Researcher: What is the target, and where does the binder sit on it?

Modeller: It is a DUF5678 domain-containing protein from Planctomycetota, and the chain shown may be just one domain of it. The site centres on a strand, Arg65 to Pro70, flanked by loop residues Asp63 and Val71 to Asp73, with Arg62 nearby and Ala16 and Gln17 on a helix. It offers greasy side chains between positive charge at one end and negative charge at Asp73.

Researcher: Here are the two sequences we start from.
Target: MRKPDVTIRGTRHASAQEAIAQVSVSRDNHAIVVGGTYLSVAKAEAERLEASGIPFAYLCVRDGRIVTVPVHD
Starting minibinder, 79 residues: SIVEEIYRELSRRSKEKYGFPVSVSQDSSGTILIYVYYLKGQRKRAMKFVEDILDYLDDNEINDYPIIIILERREKPLQ

Predicted structure:
């Protein structure tokens, strides 16, 4: 497991489910996974990470299951 | 086990249609983790396989455990 080498502003969660639950009460947050760590981050922070080329994935719910959607091809 | 059953069936379906390697495990909380490995340029095709995985899980009523489907990019094919 590799840690990110940049500081990320957000809230760390023990599970993907908790990160997703946090963003359901705030439309300015996104649930993501970075290096095995589940975070809720502001939209601007996710955009900063994407622009910096940091590998991460959004956490989405499809058919009651969690699916990761990587930001880079 | 349910993990082995999912692995066997998803590996078979992937080989028939997509060719993405699959890994299935269960973590200490009971959550089933389904990994789909793809190469650069293949993300959209891998997402189509994820749709087929979701259909498989629904068709077989596999809902006793939380499930996370993880798309993981590899730089090189698995050995």
């Amino acid at each position: 497991m590799r840690k990110p080498d940049v500081t990320i502003r957000g809230t760390r969660h023990a599970s993907a489910q908790e990160a997703i639950a946090q963003v359901s009460v705030s439309r300015d947050n996104h649930a993501i996974v970075v290096g095995g760590t589940y975070l809720s981050v502001a939209k601007a922070e996710a955009e900063r990470l994407e622009a910096s080329g940091i590998p991460f994935a959004y956490l989405c719910v499809r058919d009651g299951r969690i699916v990761t959607v990587p930001v880079h091809d | 086990s349910i993990v082995e059953e999912i692995y066997r069936e998803l590996s078979r379906r992937s080989k028939e249609k997509y060719g993405f390697p699959v890994s299935v495990s269960q973590d200490s909380s009971g959550t089933i983790l389904i990994y789909v490995y793809y190469l650069k340029g293949q993300r959209k095709r891998a997402m189509k396989f994820v749709e087929d995985i979701l259909d498989y899980l629904d068709d077989n009523e596999i809902n006793d455990y939380p499930i996370i489907i993880i798309l993981e990019r590899r730089e090189k094919p698995l050995q």

Modeller: The structures and the verdicts on binding are all computed; no experiment stands behind them. In the starting model, binder strand 3 (Ile67 to Arg73) pairs with the target strand, helix 2 lays Val50, Leu54 and Leu57 over Val67 and Arg65, and Tyr38, Gly41 and Arg43 hold the Pro70 and Asp73 end. This design is the first template.

Researcher: Take the mutant Ile6Leu/Ile70Thr, with one edit in helix 1 and one in strand 3. What happens?

Modeller: Computed binding stays level, so the template is unchanged. Residue 6 has no steady target contact before or after. At 70, Ile packs against the target's Thr68, and so does Thr, which probably keeps enough contact for this spot.

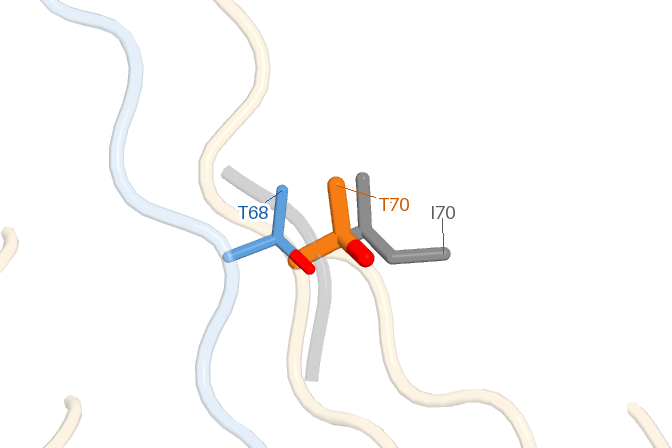
Ile70Thr beside the target's Thr68, with the old side chain in gray, the new one in orange and the target in blue. Throughout, dashed lines are the polar contacts of just the one model drawn; the text counts only contacts that most of the models share.

Researcher: Next is Asp58Ser, on helix 2. How does that edit fare?

Modeller: It is predicted to stabilize the complex, and Ser58 enters the template. Asp58 forms a salt bridge with the target's Arg65 but also sits close to Asp63, which is negative too. Ser58 only brushes Arg65. Perhaps relief from the like charge outweighs the lost salt bridge.

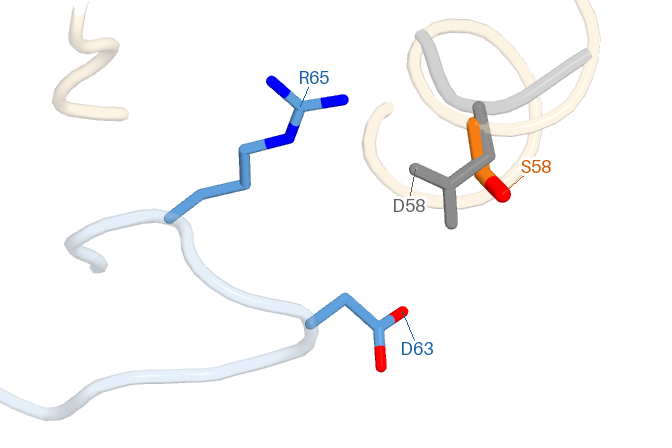
Asp58Ser, with the target's Asp63 and Arg65.

Researcher: What about Ile67Trp/Ile69Leu, both in strand 3?

Modeller: This mutant is a far poorer predicted binder, and neither edit is kept. In the template, both Ile residues pair with the target strand through their backbones, while Ile67 packs on Arg65 and Ile69 on Val67. The mutant's predicted placement is too uncertain to read contacts from. Trp's bulk may not suit a paired strand, but the two edits are not separated.

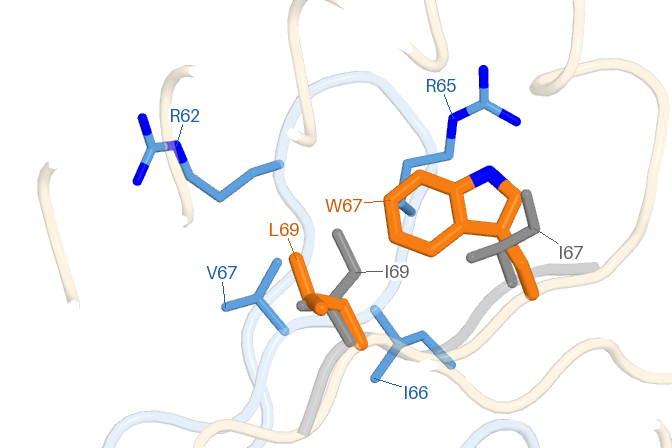
Ile67Trp and Ile69Leu, the mutant laid onto the earlier design's pose, with the target's Arg62, Arg65, Ile66 and Val67.

Researcher: Back to position 70, this time with Ile70Leu alone?

Modeller: No real change is computed, and the template keeps Ile70. Leu rests on the target's Thr68 just as Ile does, as might be expected from two greasy side chains of similar size.

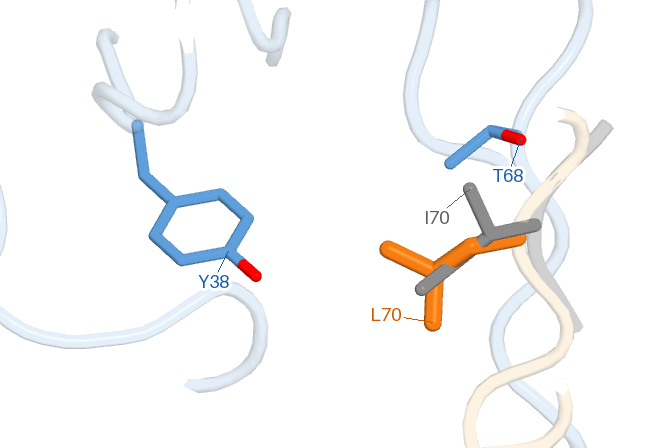
Ile70Leu, with the target's Tyr38 and Thr68.

Researcher: And Met47Ser/Ile62Glu/Ile70Tyr, which touches helix 2, a loop and strand 3?

Modeller: It is predicted to destabilize the complex, so all three edits are dropped. Tyr70 still packs on Thr68 and gains a hydrogen bond to the target's own Tyr38. Against that, Ser47 loses a light touch on Val69, Glu62 lacks the backbone hydrogen bond that Ile62 makes to Arg65, and the binder's Asn63 loses its hydrogen bond to Arg65. Those losses may outweigh the gain, though no single edit can be blamed.

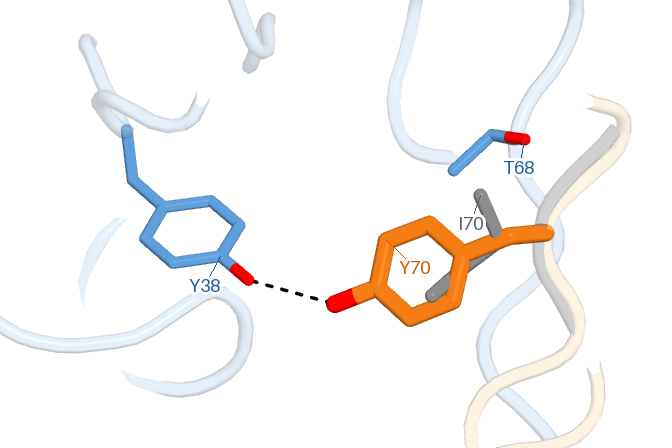
Ile70Tyr, with the target's Tyr38 and Thr68.

Researcher: Then Thr31Val/Leu54Lys, in strand 2 and helix 2?

Modeller: Computed binding is about even with the template, which stands. Leu54 packs on the target's Arg62, Arg65 and Val67, whereas Lys54 merely grazes Thr7, and Val31 loses Thr31's faint contact with Gln17. The binder is also placed differently, so a residue-by-residue comparison doesn't explain the tie.

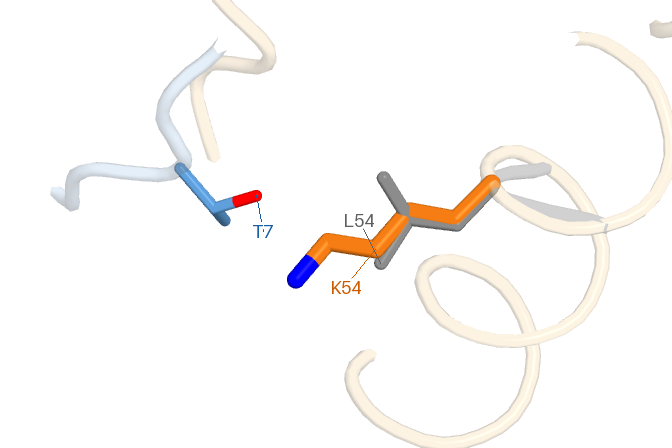
Leu54Lys, the old binder laid onto the new pose, with the target's Thr7.

Researcher: How about Gln42Lys/Arg43Tyr/Leu71Phe, which all lie near the Pro70 end?

Modeller: This one is computed to be strongly unfavorable, and none of it is carried forward. Arg43's side chain hydrogen-bonds to the backbone of Pro70 and Val71, and its own backbone bonds to Asp73. Tyr43 still packs on Pro70 and Asp73 but makes neither bond. Phe71 keeps Leu71's contacts and adds Val67, while Lys42 loses a slight touch on Asp73. Losing Arg43's positive charge beside Asp73 is a plausible cause, not an isolated one.

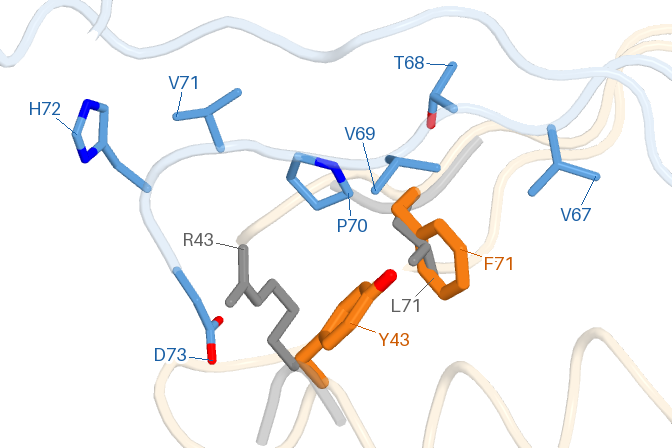
Arg43Tyr and Leu71Phe, with the target's Val67 to Asp73.

Researcher: Does Leu39Phe, in the neighbouring loop, alter anything?

Modeller: Hardly: the prediction is a tie, and Leu39 stays. Leu39 makes only marginal contact with Asp73, and Phe39 makes none that lasts. The side chain probably has little to do with the target here.

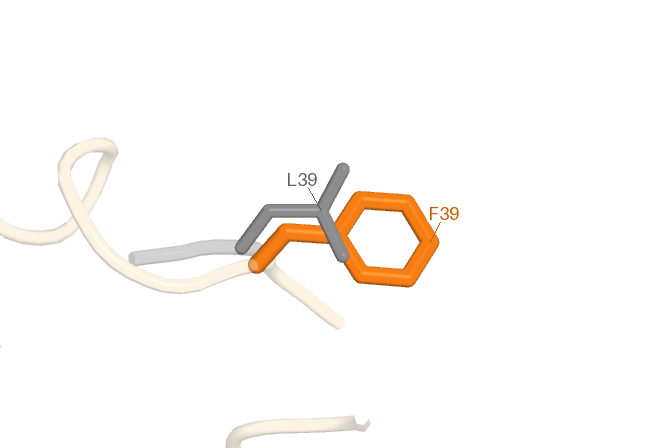
Leu39Phe, with no target residue close enough to be drawn.

Researcher: In the same loop, what does Gln42His do?

Modeller: It neither helps nor hurts noticeably, so the template keeps Gln42. Where Gln42 lightly touches Asp73, His42 makes a backbone hydrogen bond to it. The contacts don't say why that extra bond brings no predicted benefit.

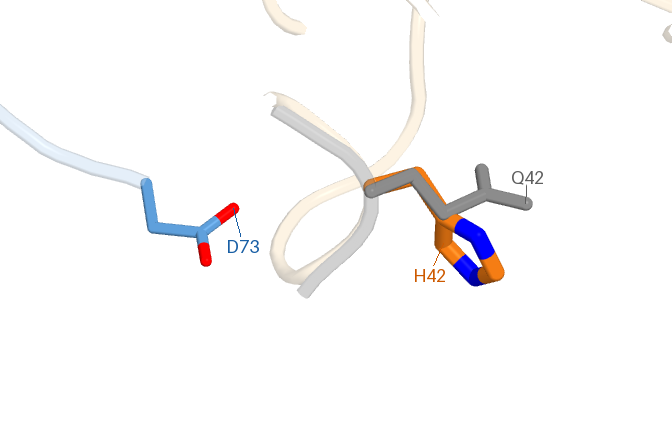
Gln42His, with the target's Asp73.

Researcher: Now Glu51Asp/Leu71Pro, in helix 2 and strand 3?

Modeller: Together they make a better predicted binder, and both join the template. Asp51 retains the salt bridge that Glu51 makes with the target's Arg62. Pro71 gives up Leu71's backbone hydrogen bond to Thr68 but packs on Thr68 as well as Pro70. That added nonpolar contact may help, though the pair leaves the credit undivided.

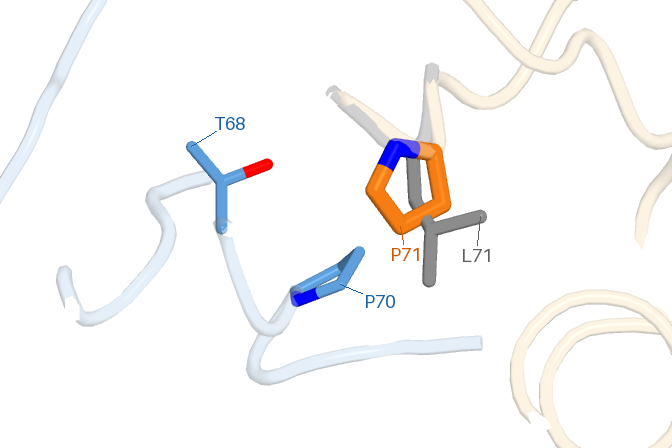
Leu71Pro, with the target's Thr68 and Pro70.

Researcher: What if Leu57, on helix 2, becomes Asn?

Modeller: Computed binding goes down, and Leu57 is retained. Leu57 packs on the target's Arg65, but Asn57 scarcely reaches it. As this is a single edit, the drop belongs to it, probably because a smaller, polar side chain covers less of Arg65.

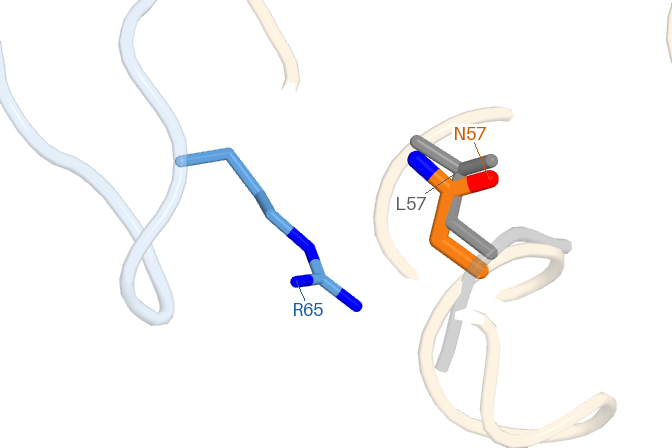
Leu57Asn, with the target's Arg65.

Researcher: And Gly41Ser/Arg43Trp/Ile67Leu?

Modeller: That mutant is a poorer predicted binder, so the template is left alone. Ser41 loses Gly41's backbone hydrogen bond to Asp73. Trp43 packs on Pro70 but has none of Arg43's hydrogen bonds, and Leu67 trades strand pairing with Ile66 for light touches. The binder's Tyr38 and Pro71 also let go of Pro70. A new salt bridge from the binder's Arg73 to Asp73 evidently doesn't compensate. Trp43's lack of charge may matter, but the edits came as a set.

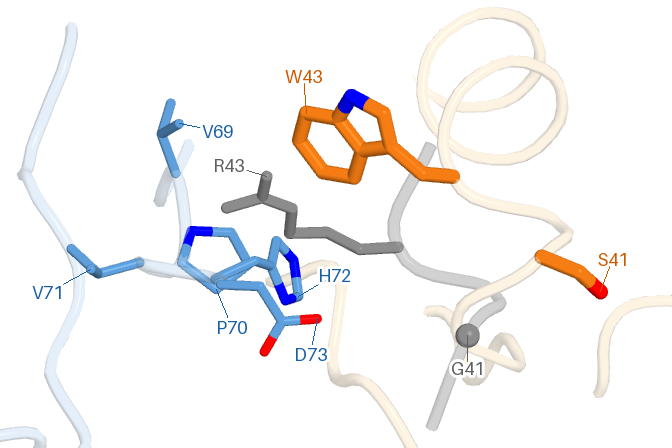
Gly41Ser and Arg43Trp, with the target's Val69 to Asp73.

Researcher: Suppose the mutant is Arg43Ile/Leu57Glu/Pro66Ser?

Modeller: The complex is predicted to be heavily destabilized, and the template holds. Glu57 packs on Arg65 and adds a salt bridge to it, and Ser66 touches Arg65 as well as Gln17. Ile43 still packs on Pro70 and Asp73 but lacks Arg43's hydrogen bonds. The new salt bridge plainly doesn't rescue the set; the missing charge at 43 may be part of the reason.

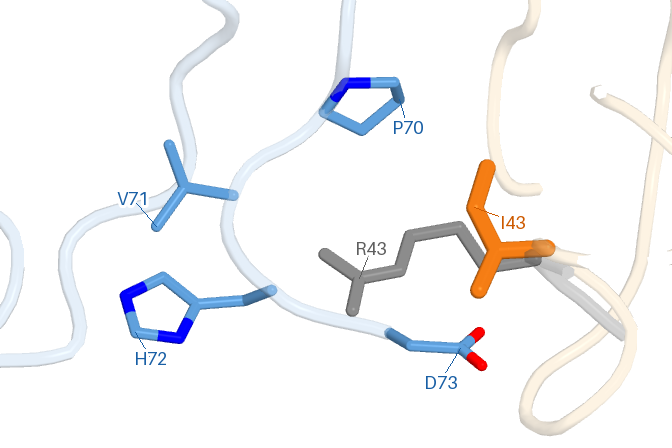
Arg43Ile, with the target's Pro70 to Asp73.

Researcher: Consider Leu54Tyr/Leu57Phe/Ile62Leu, two helix 2 edits and one in a loop.

Modeller: They are computed to be very unfavorable, and all are discarded. Leu54 covers Arg62, Arg65 and Val67, Leu57 covers Arg65, and Ile62 gives Arg65 a backbone hydrogen bond. None of the replacements keeps a steady contact, and the binder is placed differently. The larger aromatic rings may not fit where the Leu pair does.

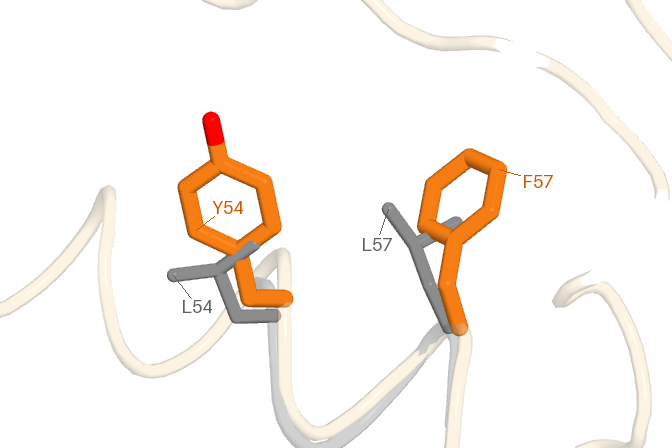
Leu54Tyr and Leu57Phe, the old binder laid onto the new pose, with no target residue close enough to be drawn.

Researcher: What of Tyr38Trp/Gln42Arg/Asp51Glu, where the third edit restores the original Glu51?

Modeller: Computed binding goes up, and the template takes on all three. Tyr38 packs on Pro70; Trp38 packs on both Pro70 and Asp73. Arg42 touches Asp73 as lightly as Gln42 does, Glu51 only grazes Arg62 where Asp51 has a salt bridge, and Arg43 loses its backbone hydrogen bond to Asp73. Trp's broader aromatic surface is a likely contributor, but its share isn't isolated.

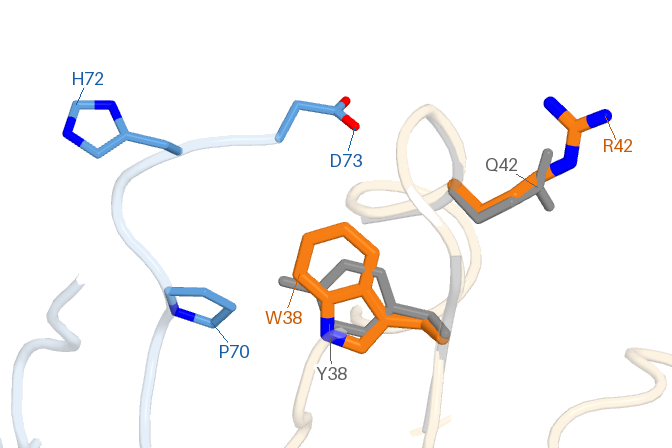
Tyr38Trp and Gln42Arg, with the target's Pro70, His72 and Asp73.

Researcher: Does Ile70Val make a difference?

Modeller: None worth noting is predicted, so Ile70 remains. Val70 packs on Thr68 as Ile70 does, and the slightly smaller greasy side chain seems to serve equally well.

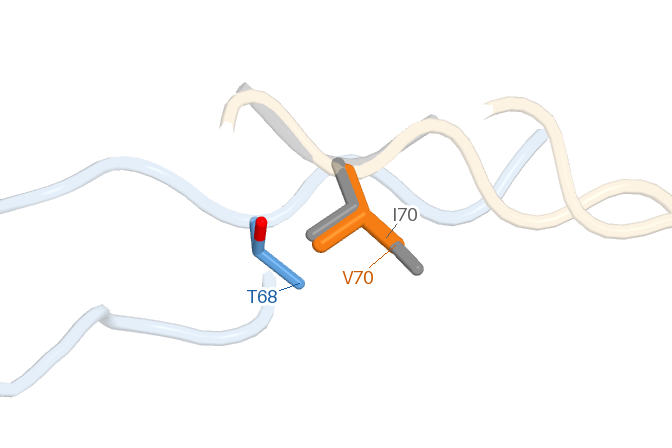
Ile70Val, with the target's Thr68.

Researcher: And Trp38Arg/Ile70Asn?

Modeller: This mutant is predicted to bind less well, and neither edit is accepted. Arg38 loses Trp38's packing on Pro70 and Asp73, Asn70 just brushes Thr68, and Met47 no longer packs on Val69. Swapping nonpolar surface for polar groups probably costs contact, though the edits can't be told apart.

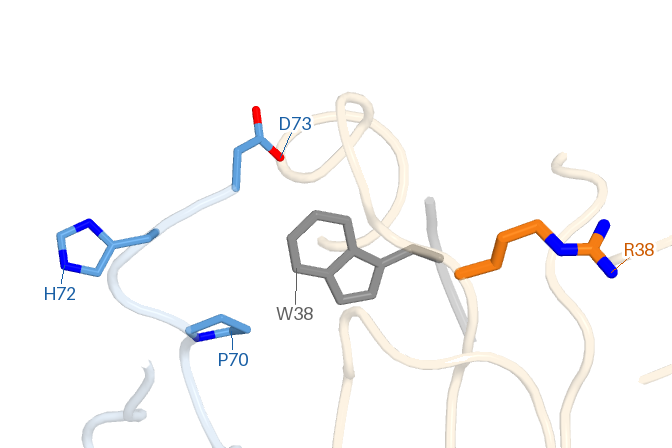
Trp38Arg, with the target's Pro70, His72 and Asp73.

Researcher: Which design is best overall, then?

Modeller: The template that came out of Tyr38Trp/Gln42Arg/Asp51Glu. Relative to the start it carries Tyr38Trp, Gln42Arg, Asp58Ser and Leu71Pro, and it is a far better predicted binder.
Final design: SIVEEIYRELSRRSKEKYGFPVSVSQDSSGTILIYVYWLKGRRKRAMKFVEDILDYLSDNEINDYPIIIIPERREKPLQ

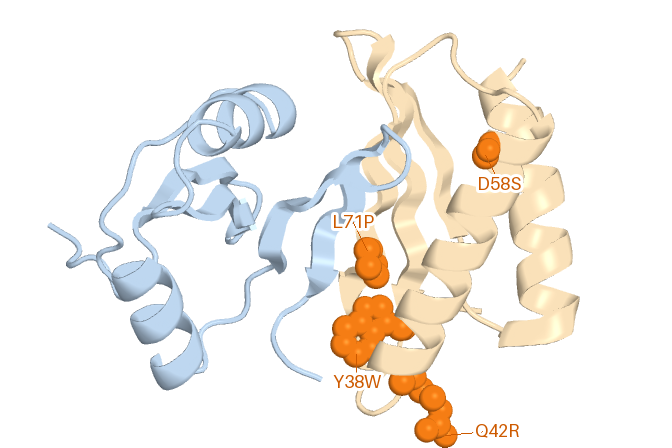
The whole final complex, target pale blue and binder pale orange, with side chains that differ from the start as orange spheres.

Researcher: What does this target want from a binder?

Modeller: The predictions favor greasy side chains of the right size on helix 2. Leu57 over Arg65 has the clearest support, since Asn alone weakens computed binding, and the sets containing Glu or Phe there do much worse. Leu54 packs well in this pose, but Lys ties by way of a different one, so its need is less certain.

At the Pro70 and Asp73 end, they favor a broad aromatic at 38 and Arg at 43. Every set that replaces Arg43 with Tyr, Trp or Ile does worse, though always with other edits present. Gly41 and Ile62 contribute backbone hydrogen bonds, and the sets that change them also lose ground.

In strand 3, Ile67 and Ile69 are best left alone, on evidence from combined edits. Position 70 accepts Ile, Leu, Val or Thr equally, while Tyr and Asn appear only in weaker sets. Pro71 looks favorable, with its own share unproven.

What to avoid is negative charge beside Asp63: replacing Asp58 with Ser is a gain on its own. Nor should a new salt bridge or hydrogen bond be trusted by itself, because several mutants gain one and are still predicted to bind no better, or worse.